Editing a nanobody against a Methylophaga Rap1a immunity protein domain-containing protein

Target sequence: MKHYIKTLLLLVLYSAVVVAEDEPDKQCLQISSLTGDYFAQRLEGKTMGEMQQATPPEFMHTEFFKVIDLAINLAFTFPESQTEEQVEQAVYDNCLQHKDH

Starting nanobody, numbered sequentially along its chain: EVQLVESGGGLVQPGGSLRLSCAASGFLIQLNRMSWVRQAPGKGLEWIGRINLLGITTYNPSLKSLVTISRDNSKNTLYLQMNSLRAEDTATYYCATLSFSSAGSGMDYWGQGTTVTVSS

In silico complex, binder last:
């Protein structure tokens, strides 16, 4: 039982492991995964305004809100022809590059 | 240590409803994408859906009308609500942390699963 799950996990993550350098950067992973989730909602027809209004109140006055707002806006900068995985990878790579400078 | 423990499985009649739980320890579920996956006997894995730290859910389109993912951050517990169950929903159900698929894996953890049997 667990062998099949580990096998599927390895197959799904194999390309990610091959692409990844070392430990994932937590900040860049956070922005990229949020952007991917908002991109998925965009493909389902949700608008930027709907996403902004749905932001949980506990985040509205935090520094994390800046990350949320950025992720929403980034989700609308990609062509709808891209996959969620392509969007997430692009955001993550850009974040790493920007952070090093 | 990181652990995920599913519970709430069992025998249920067709048309019934069931809520599965996934108790997490060793990490905070509110900071991670959390997923549900199932495997019917003799079949491959089927992704059910996920929830992110903001509570945004994404579902397998074929299951979207039948399932709801939620969580209780104060109990560090993930839930899967299933309705209108049919024999084809018989499977072992797993919760998992699945990291960003293309950027790197972070630590991926799976529970041991809980078995749901839908039968008269």
């Amino acid at each position: 039982m667990k062998h099949y799950i580990k096998t599927l996990l390895l197959l799904v993550l194999y390309s990610a492991v091959v692409v990844a350098e070392d430990e994932p950067d937590k900040q860049c992973l956070q922005i990229s995964s949020l952007t991917g989730d908002y991109f998925a909602q965009r493909l389902e027809g949700k608008t930027m305004g709907e996403m902004q209004q749905a932001t949980p109140p506990e985040f509205m006055h935090t520094e994390f809100f800046k990350v949320i707002d950025l992720a929403i806006n980034l989700a609308f900068t990609f062509p709808e022809s891209q996959t969620e995985e392509q969007v997430e990878q692009a955001v993550y790579d850009n974040c790493l590059q920007h952070k090093d400078h | 240590e990181v652990q995920l423990v599913e519970s709430g499985g069992g025998l249920v009649q067709p048309g019934g409803s069931l809520r599965l739980s996934c108790a997490a320890s060793g990490f905070l579920i509110q900071l991670n994408r959390m997923s549900w996956v199932r495997q019917a006997p003799g079949k491959g894995l089927e992704w059910i859906g996920r929830i992110n730290l903001l509570g945004i859910t994404t579902y397998n389109p074929s299951l979207k009308s039948l399932v709801t993912i939620s969580r209780d951050n104060s109990k560090n517990t993930l839930y899967l609500q299933m309705n209108s169950l049919r024999a084809e929903d018989t499977a072992t159900y797993y919760c998992a942390t699945l990291s960003f698929s293309s950027a790197g894996s972070g630590m991926d953890y799976w529970g041991q699963g809980t078995t749901v049997t839908v039968s008269s």

All structures and outcomes here are computed predictions, with nothing measured in a lab.

What does S102G do to the starting design, our first baseline, where Ser102 in the binder's CDR3 loop rests against target Gln89?

Result: Computed binding holds about level, and the baseline stays. Glycine makes no lasting contact and the binder shifts, so the serine's contact seems dispensable.

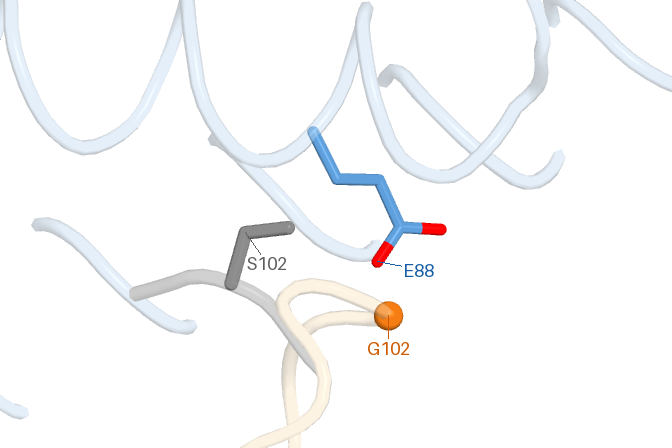
S102G near target Glu88, with the old side chain in gray, the new residue in orange and the target in blue. Only one of the repeated predictions is pictured each time, with dashes for its possible hydrogen bonds; the text counts only contacts that most of the models share.

In CDR1, Arg33 lies against target Ser33 and forms salt bridges with target Asp37, Glu84 and Glu88. What follows from R33S?

Result: A large predicted loss, with no reliable placement of the binder. Serine probably lacks the reach and charge to engage this acidic patch.

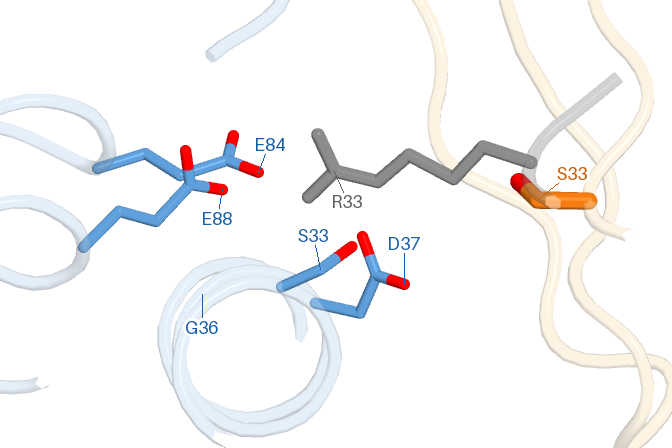
R33S beside target Ser33, Asp37, Glu84 and Glu88.

Arg50 in CDR2 pairs with target Asp37 and Glu84. How does R50K fare?

Result: Computed binding goes down, and the binder's position becomes uncertain. Lysine keeps the charge, so arginine's broad, hydrogen-bonding guanidinium group may matter too.

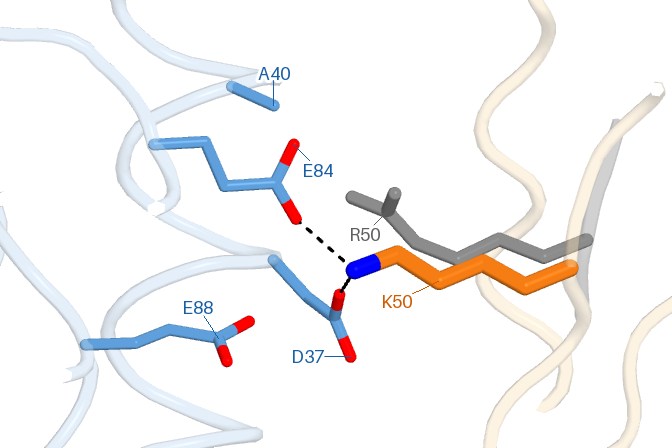
R50K beside target Asp37, Glu84 and Glu88.

Met107 in CDR3 has no consistent partner on the target. What happens with M107N?

Result: A predicted gain, making this the baseline. Asn107 also lacks a steady partner, while the binder shifts and Arg33 loses its bridge to target Glu84. The contacts do not explain the gain.

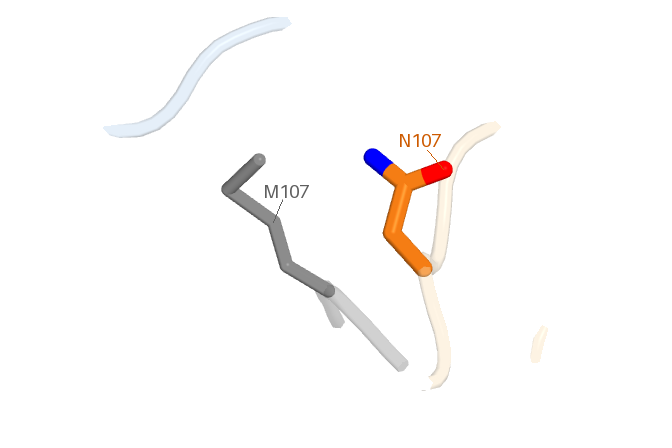
M107N, with no target residue near enough to draw.

Binder Arg33 now bridges target Asp37 and Glu88 and hydrogen-bonds to the backbone of target Ser33, while binder Phe100 leans on target Leu29, Glu88 and Tyr92. What do R33M and F100L do together?

Result: The pair is expected to reduce affinity sharply, and no dependable complex emerges. Lost charge at position 33 would fit the R33S outcome, but this step cannot separate the edits.

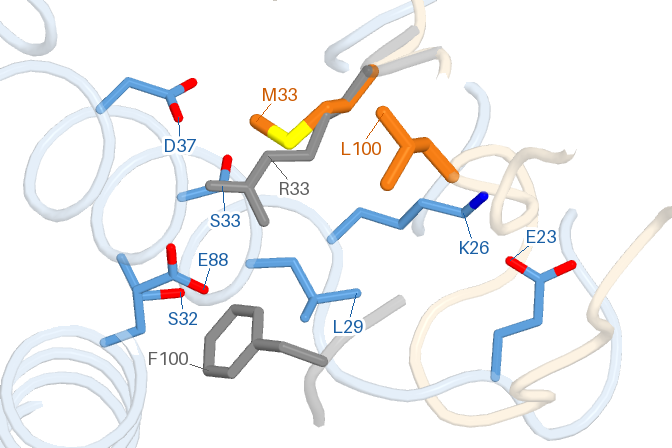
R33M and F100L on the earlier pose, near target Leu29, Ser33, Asp37 and Glu88.

The binder's Gln30, in CDR1, makes no regular contact with the target. Does Q30R matter?

Result: Computed binding goes up, and the edit joins the baseline. The binder moves, though Arg30 finds no steady partner. Long-range attraction to the acidic target is one possible reason.

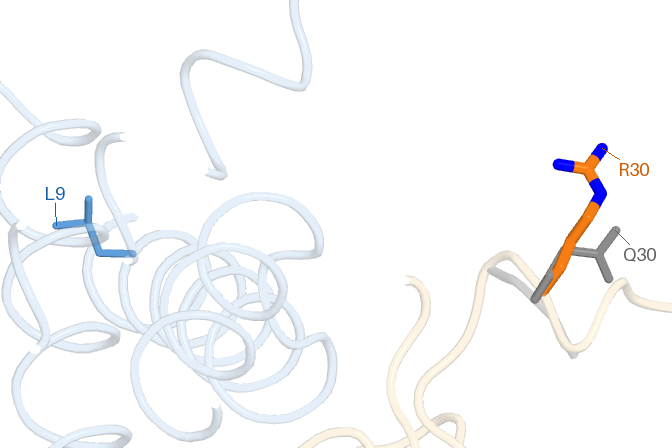
Q30R near target Leu9.

Asn52 in CDR2 hydrogen-bonds to target Asp37, and binder Phe100 still meets target Leu29, Glu88 and Tyr92. What about N52K with F100V?

Result: Computed binding falls steeply, and the binder cannot be placed with confidence. Lysine may crowd a site suited to a short amide, or valine may be too small to replace the ring.

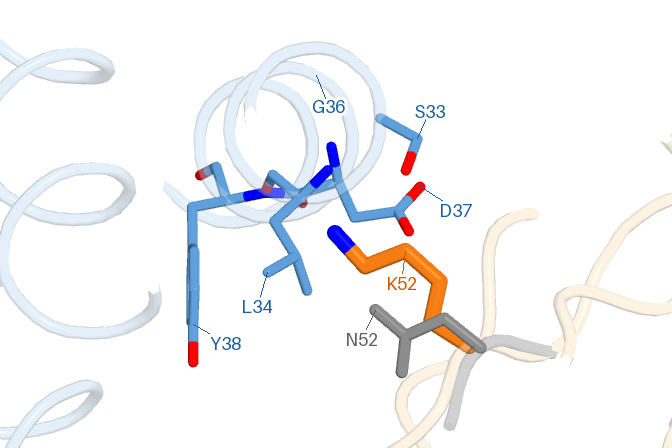
N52K on the earlier pose, near target Leu34, Asp37 and Tyr38.

In CDR3, Ser101 hydrogen-bonds to target Glu88, and Ser102 to target Glu85. What comes of combining S101A and S102G?

Result: The pair is expected to enhance affinity, and both edits enter the baseline. Ala101 only grazes those glutamates, Gly102 has no steady contact, and binder Ser99 leaves target Leu29 as the pose changes. The loop may settle more comfortably, but neither edit is tested alone on this baseline.

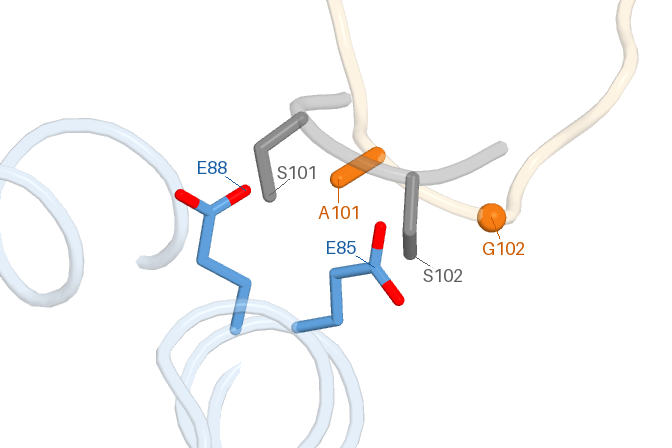
S101A and S102G near target Glu85 and Glu88.

Binder Arg50 bridges target Asp37 and Glu84, while Thr58 in CDR2 just brushes target Asp37 and Ala40. How does R50N with T58M turn out?

Result: A large predicted loss, leaving the binding geometry unresolved. Removing the salt bridges is a likely cause, given R50K, although methionine may contribute.

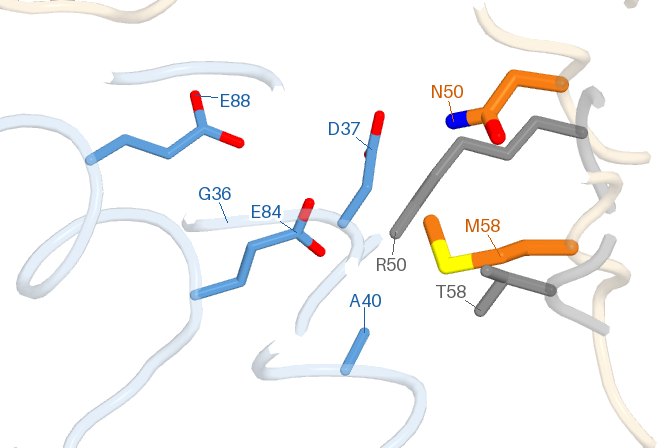
R50N and T58M near target Asp37, Ala40 and Glu84.

Gly104 in CDR3 has no stable contact with the target. What does G104S bring?

Result: Predicted affinity is about the same, so the baseline keeps glycine. Ser104 meets target Val18 in a shifted pose, a contact that apparently adds little.

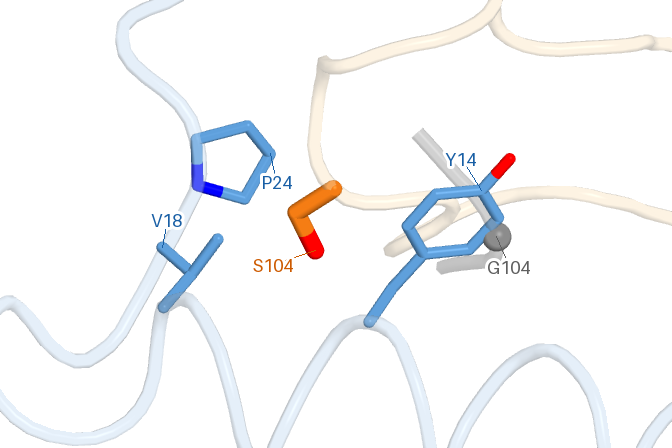
G104S near target Tyr14, Val18 and Pro24.

Ile56 in CDR2 nestles against target Tyr38 and Gln41. What is the effect of I56T?

Result: Computed binding drops sharply. Thr56 loses target Tyr38 and scarcely reaches Gln41. The binder shifts, its Leu53 trades target Phe64 for target Gln30, and its framework Lys64 loses a salt bridge to target Glu44. A smaller, polar side chain probably cannot brace this loop.

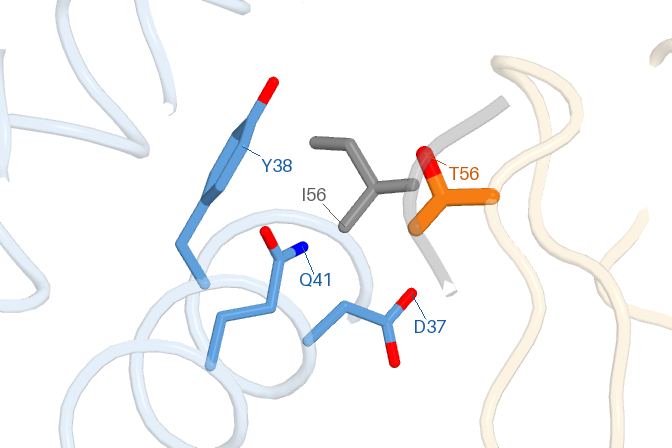
I56T beside target Asp37, Tyr38 and Gln41.

Leu53 in CDR2 contacts target Leu34 and Phe64, and binder Asn107 now lightly touches target Glu23 and Pro24. Where do L53F and N107M lead?

Result: To a large predicted loss. Phe53 keeps target Leu34 but exchanges Phe64 for Phe59, Met107 has no steady partner, and binder Leu54 slips off target Pro56. The bulkier ring may displace CDR2, though either edit could be responsible.

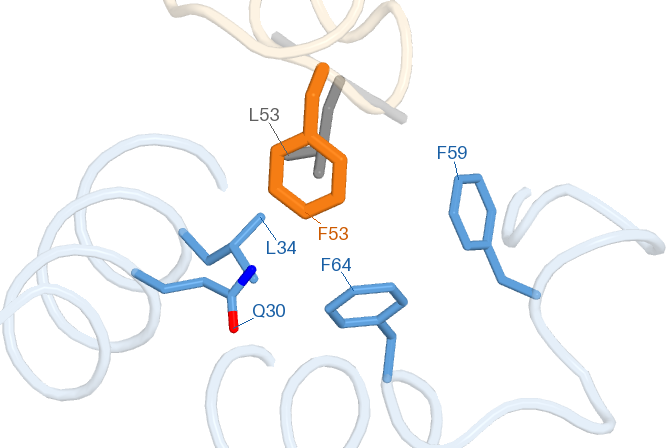
L53F among target Gln30, Leu34, Phe59 and Phe64.

Binder Phe100 sits against target Leu29, Glu88, Gln89 and Tyr92, while Gly106 in the same loop has no regular contact. What if F100L and G106S are combined?

Result: Little predicted change, and neither edit is kept. Leu100 retains target Leu29 and Glu88, Ser106 skims target Pro24, and binder Ser99 regains target Leu29. Leucine seems adequate here, which points toward R33M as the main trouble in its earlier pairing.

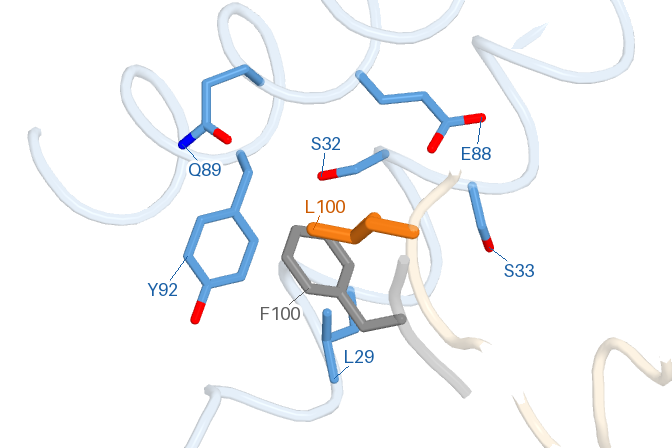
F100L near target Leu29, Glu88, Gln89 and Tyr92.

Binder Arg33 still holds target Asp37, Glu88 and the Ser33 backbone. How does R33K compare?

Result: It is expected to reduce affinity greatly, and no trustworthy pose is found. Charge alone appears insufficient, perhaps because lysine cannot reproduce arginine's spread of hydrogen bonds.

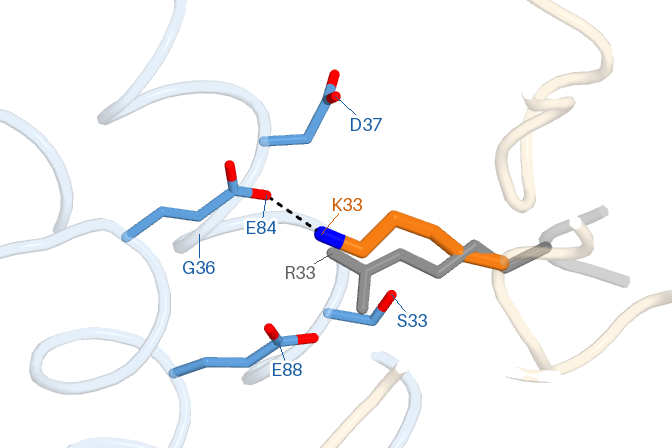
R33K beside target Ser33, Asp37, Glu84 and Glu88.

What does N107M do alone, with binder Asn107 at the fringe of target Glu23 and Pro24?

Result: Computed binding goes down. The pose shifts and Met107 makes no lasting contact, so a small polar residue may suit this acidic target loop better. The loss is milder than with L53F included, suggesting that phenylalanine carries its own cost.

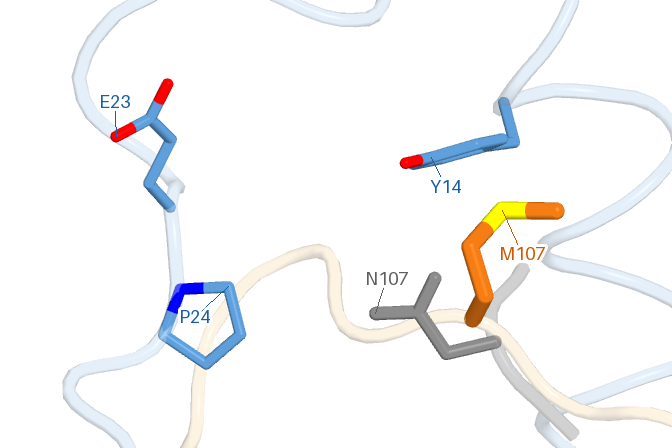
N107M near target Tyr14, Glu23 and Pro24.

Binder Gly104 remains without a steady target partner. What happens with G104Y?

Result: A predicted gain, and the baseline takes the edit. Tyr104 has no consistent contact itself, but the binder shifts. Its Gly106 backbone hydrogen-bonds to target Glu21, Asn107 bonds to the backbone of target Asp22, and Ser99 meets target Leu29, while Phe100 leaves target Glu88. Tyrosine may act indirectly by reshaping CDR3, a benefit serine does not deliver.

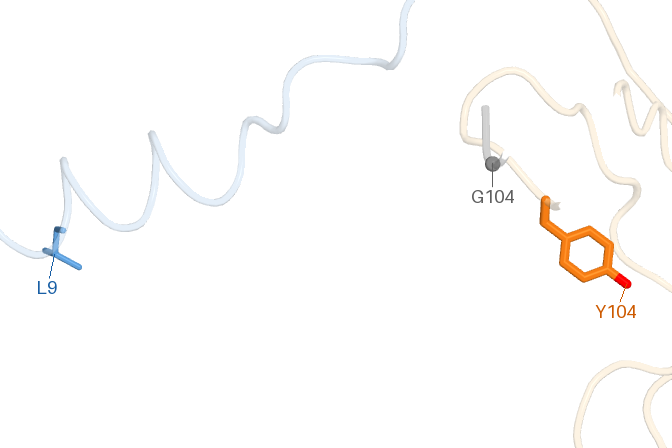
G104Y near target Leu9.

Binder Ile56 still rests on target Tyr38 and Gln41. What does shortening it by one carbon with I56V do?

Result: Computed binding goes far down. Val56 keeps target Gln41 but loses Tyr38. Threonine loses that ring too, so reach seems to matter beyond hydrophobicity alone.

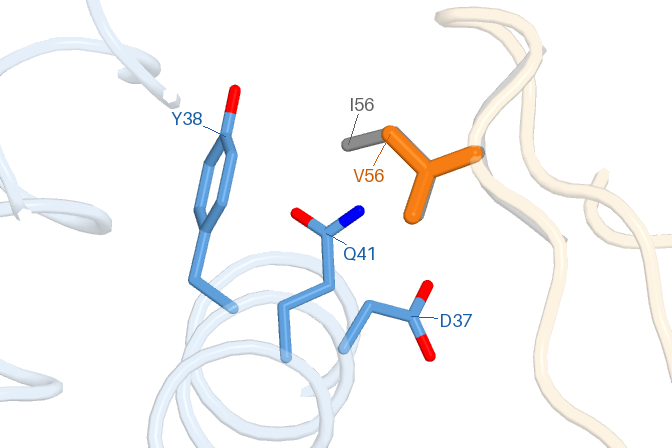
I56V beside target Asp37, Tyr38 and Gln41.

Binder Leu53 now lies against target Phe64. How does the design respond to L53K?

Result: With a large predicted loss. Lys53 still touches Phe64, but the binder shifts, losing Ser99's contact with target Leu29 and the backbone hydrogen bonds from Ala101 to target Glu88 and Gly106 to target Glu21. A charge probably sits poorly on this hydrophobic surface.

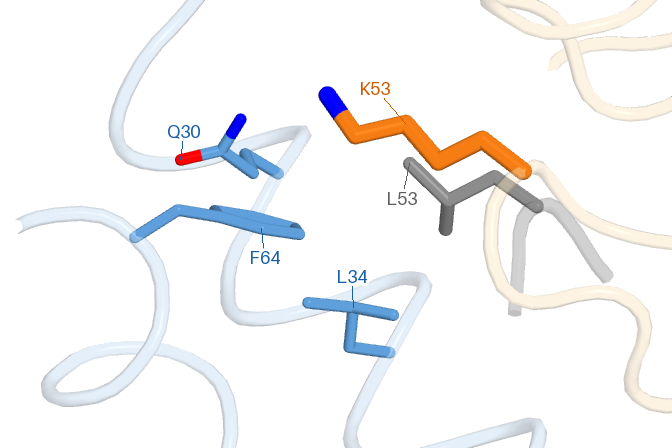
L53K near target Gln30, Leu34 and Phe64.

The best design carries Q30R, S101A, S102G, G104Y and M107N. Its interface is confidently modelled, and it shows a large predicted gain over the start.

Final sequence: EVQLVESGGGLVQPGGSLRLSCAASGFLIRLNRMSWVRQAPGKGLEWIGRINLLGITTYNPSLKSLVTISRDNSKNTLYLQMNSLRAEDTATYYCATLSFAGAYSGNDYWGQGTTVTVSS

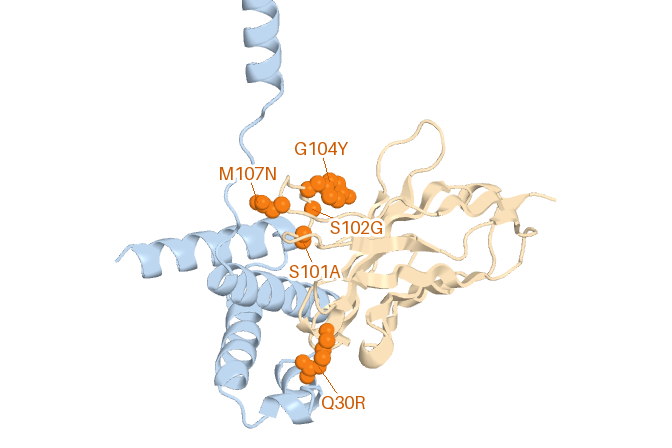
The final complex, with the target pale blue, the binder pale orange and side chains that differ from the start as orange spheres.

The predictions favor a binder that meets the target's acidic Asp37, Glu84 and Glu88 with arginines at 33 and 50, supported by a hydrogen bond from Asn52. Beside them, they favor closely fitted aliphatic side chains: Leu53 on target Phe64, and Ile56 reaching target Tyr38. Binder Leu54, among target Leu34, Tyr38, Pro56, Phe59 and Ile68, and binder Lys64, paired with target Glu44, also take part, though no step tests them.

CDR3 allows more freedom. There the predictions favor a sizeable hydrophobic residue at 100 against target Leu29, the small Ala101 and Gly102 pair, tyrosine at 104, and asparagine at 107 near the target's acidic loop. Arginine at binder position 30 also appears helpful without a steady contact. The edits to avoid are replacing Arg33 or Arg50, even with lysine, shortening Ile56, and putting a positive charge or probably an aromatic ring at 53.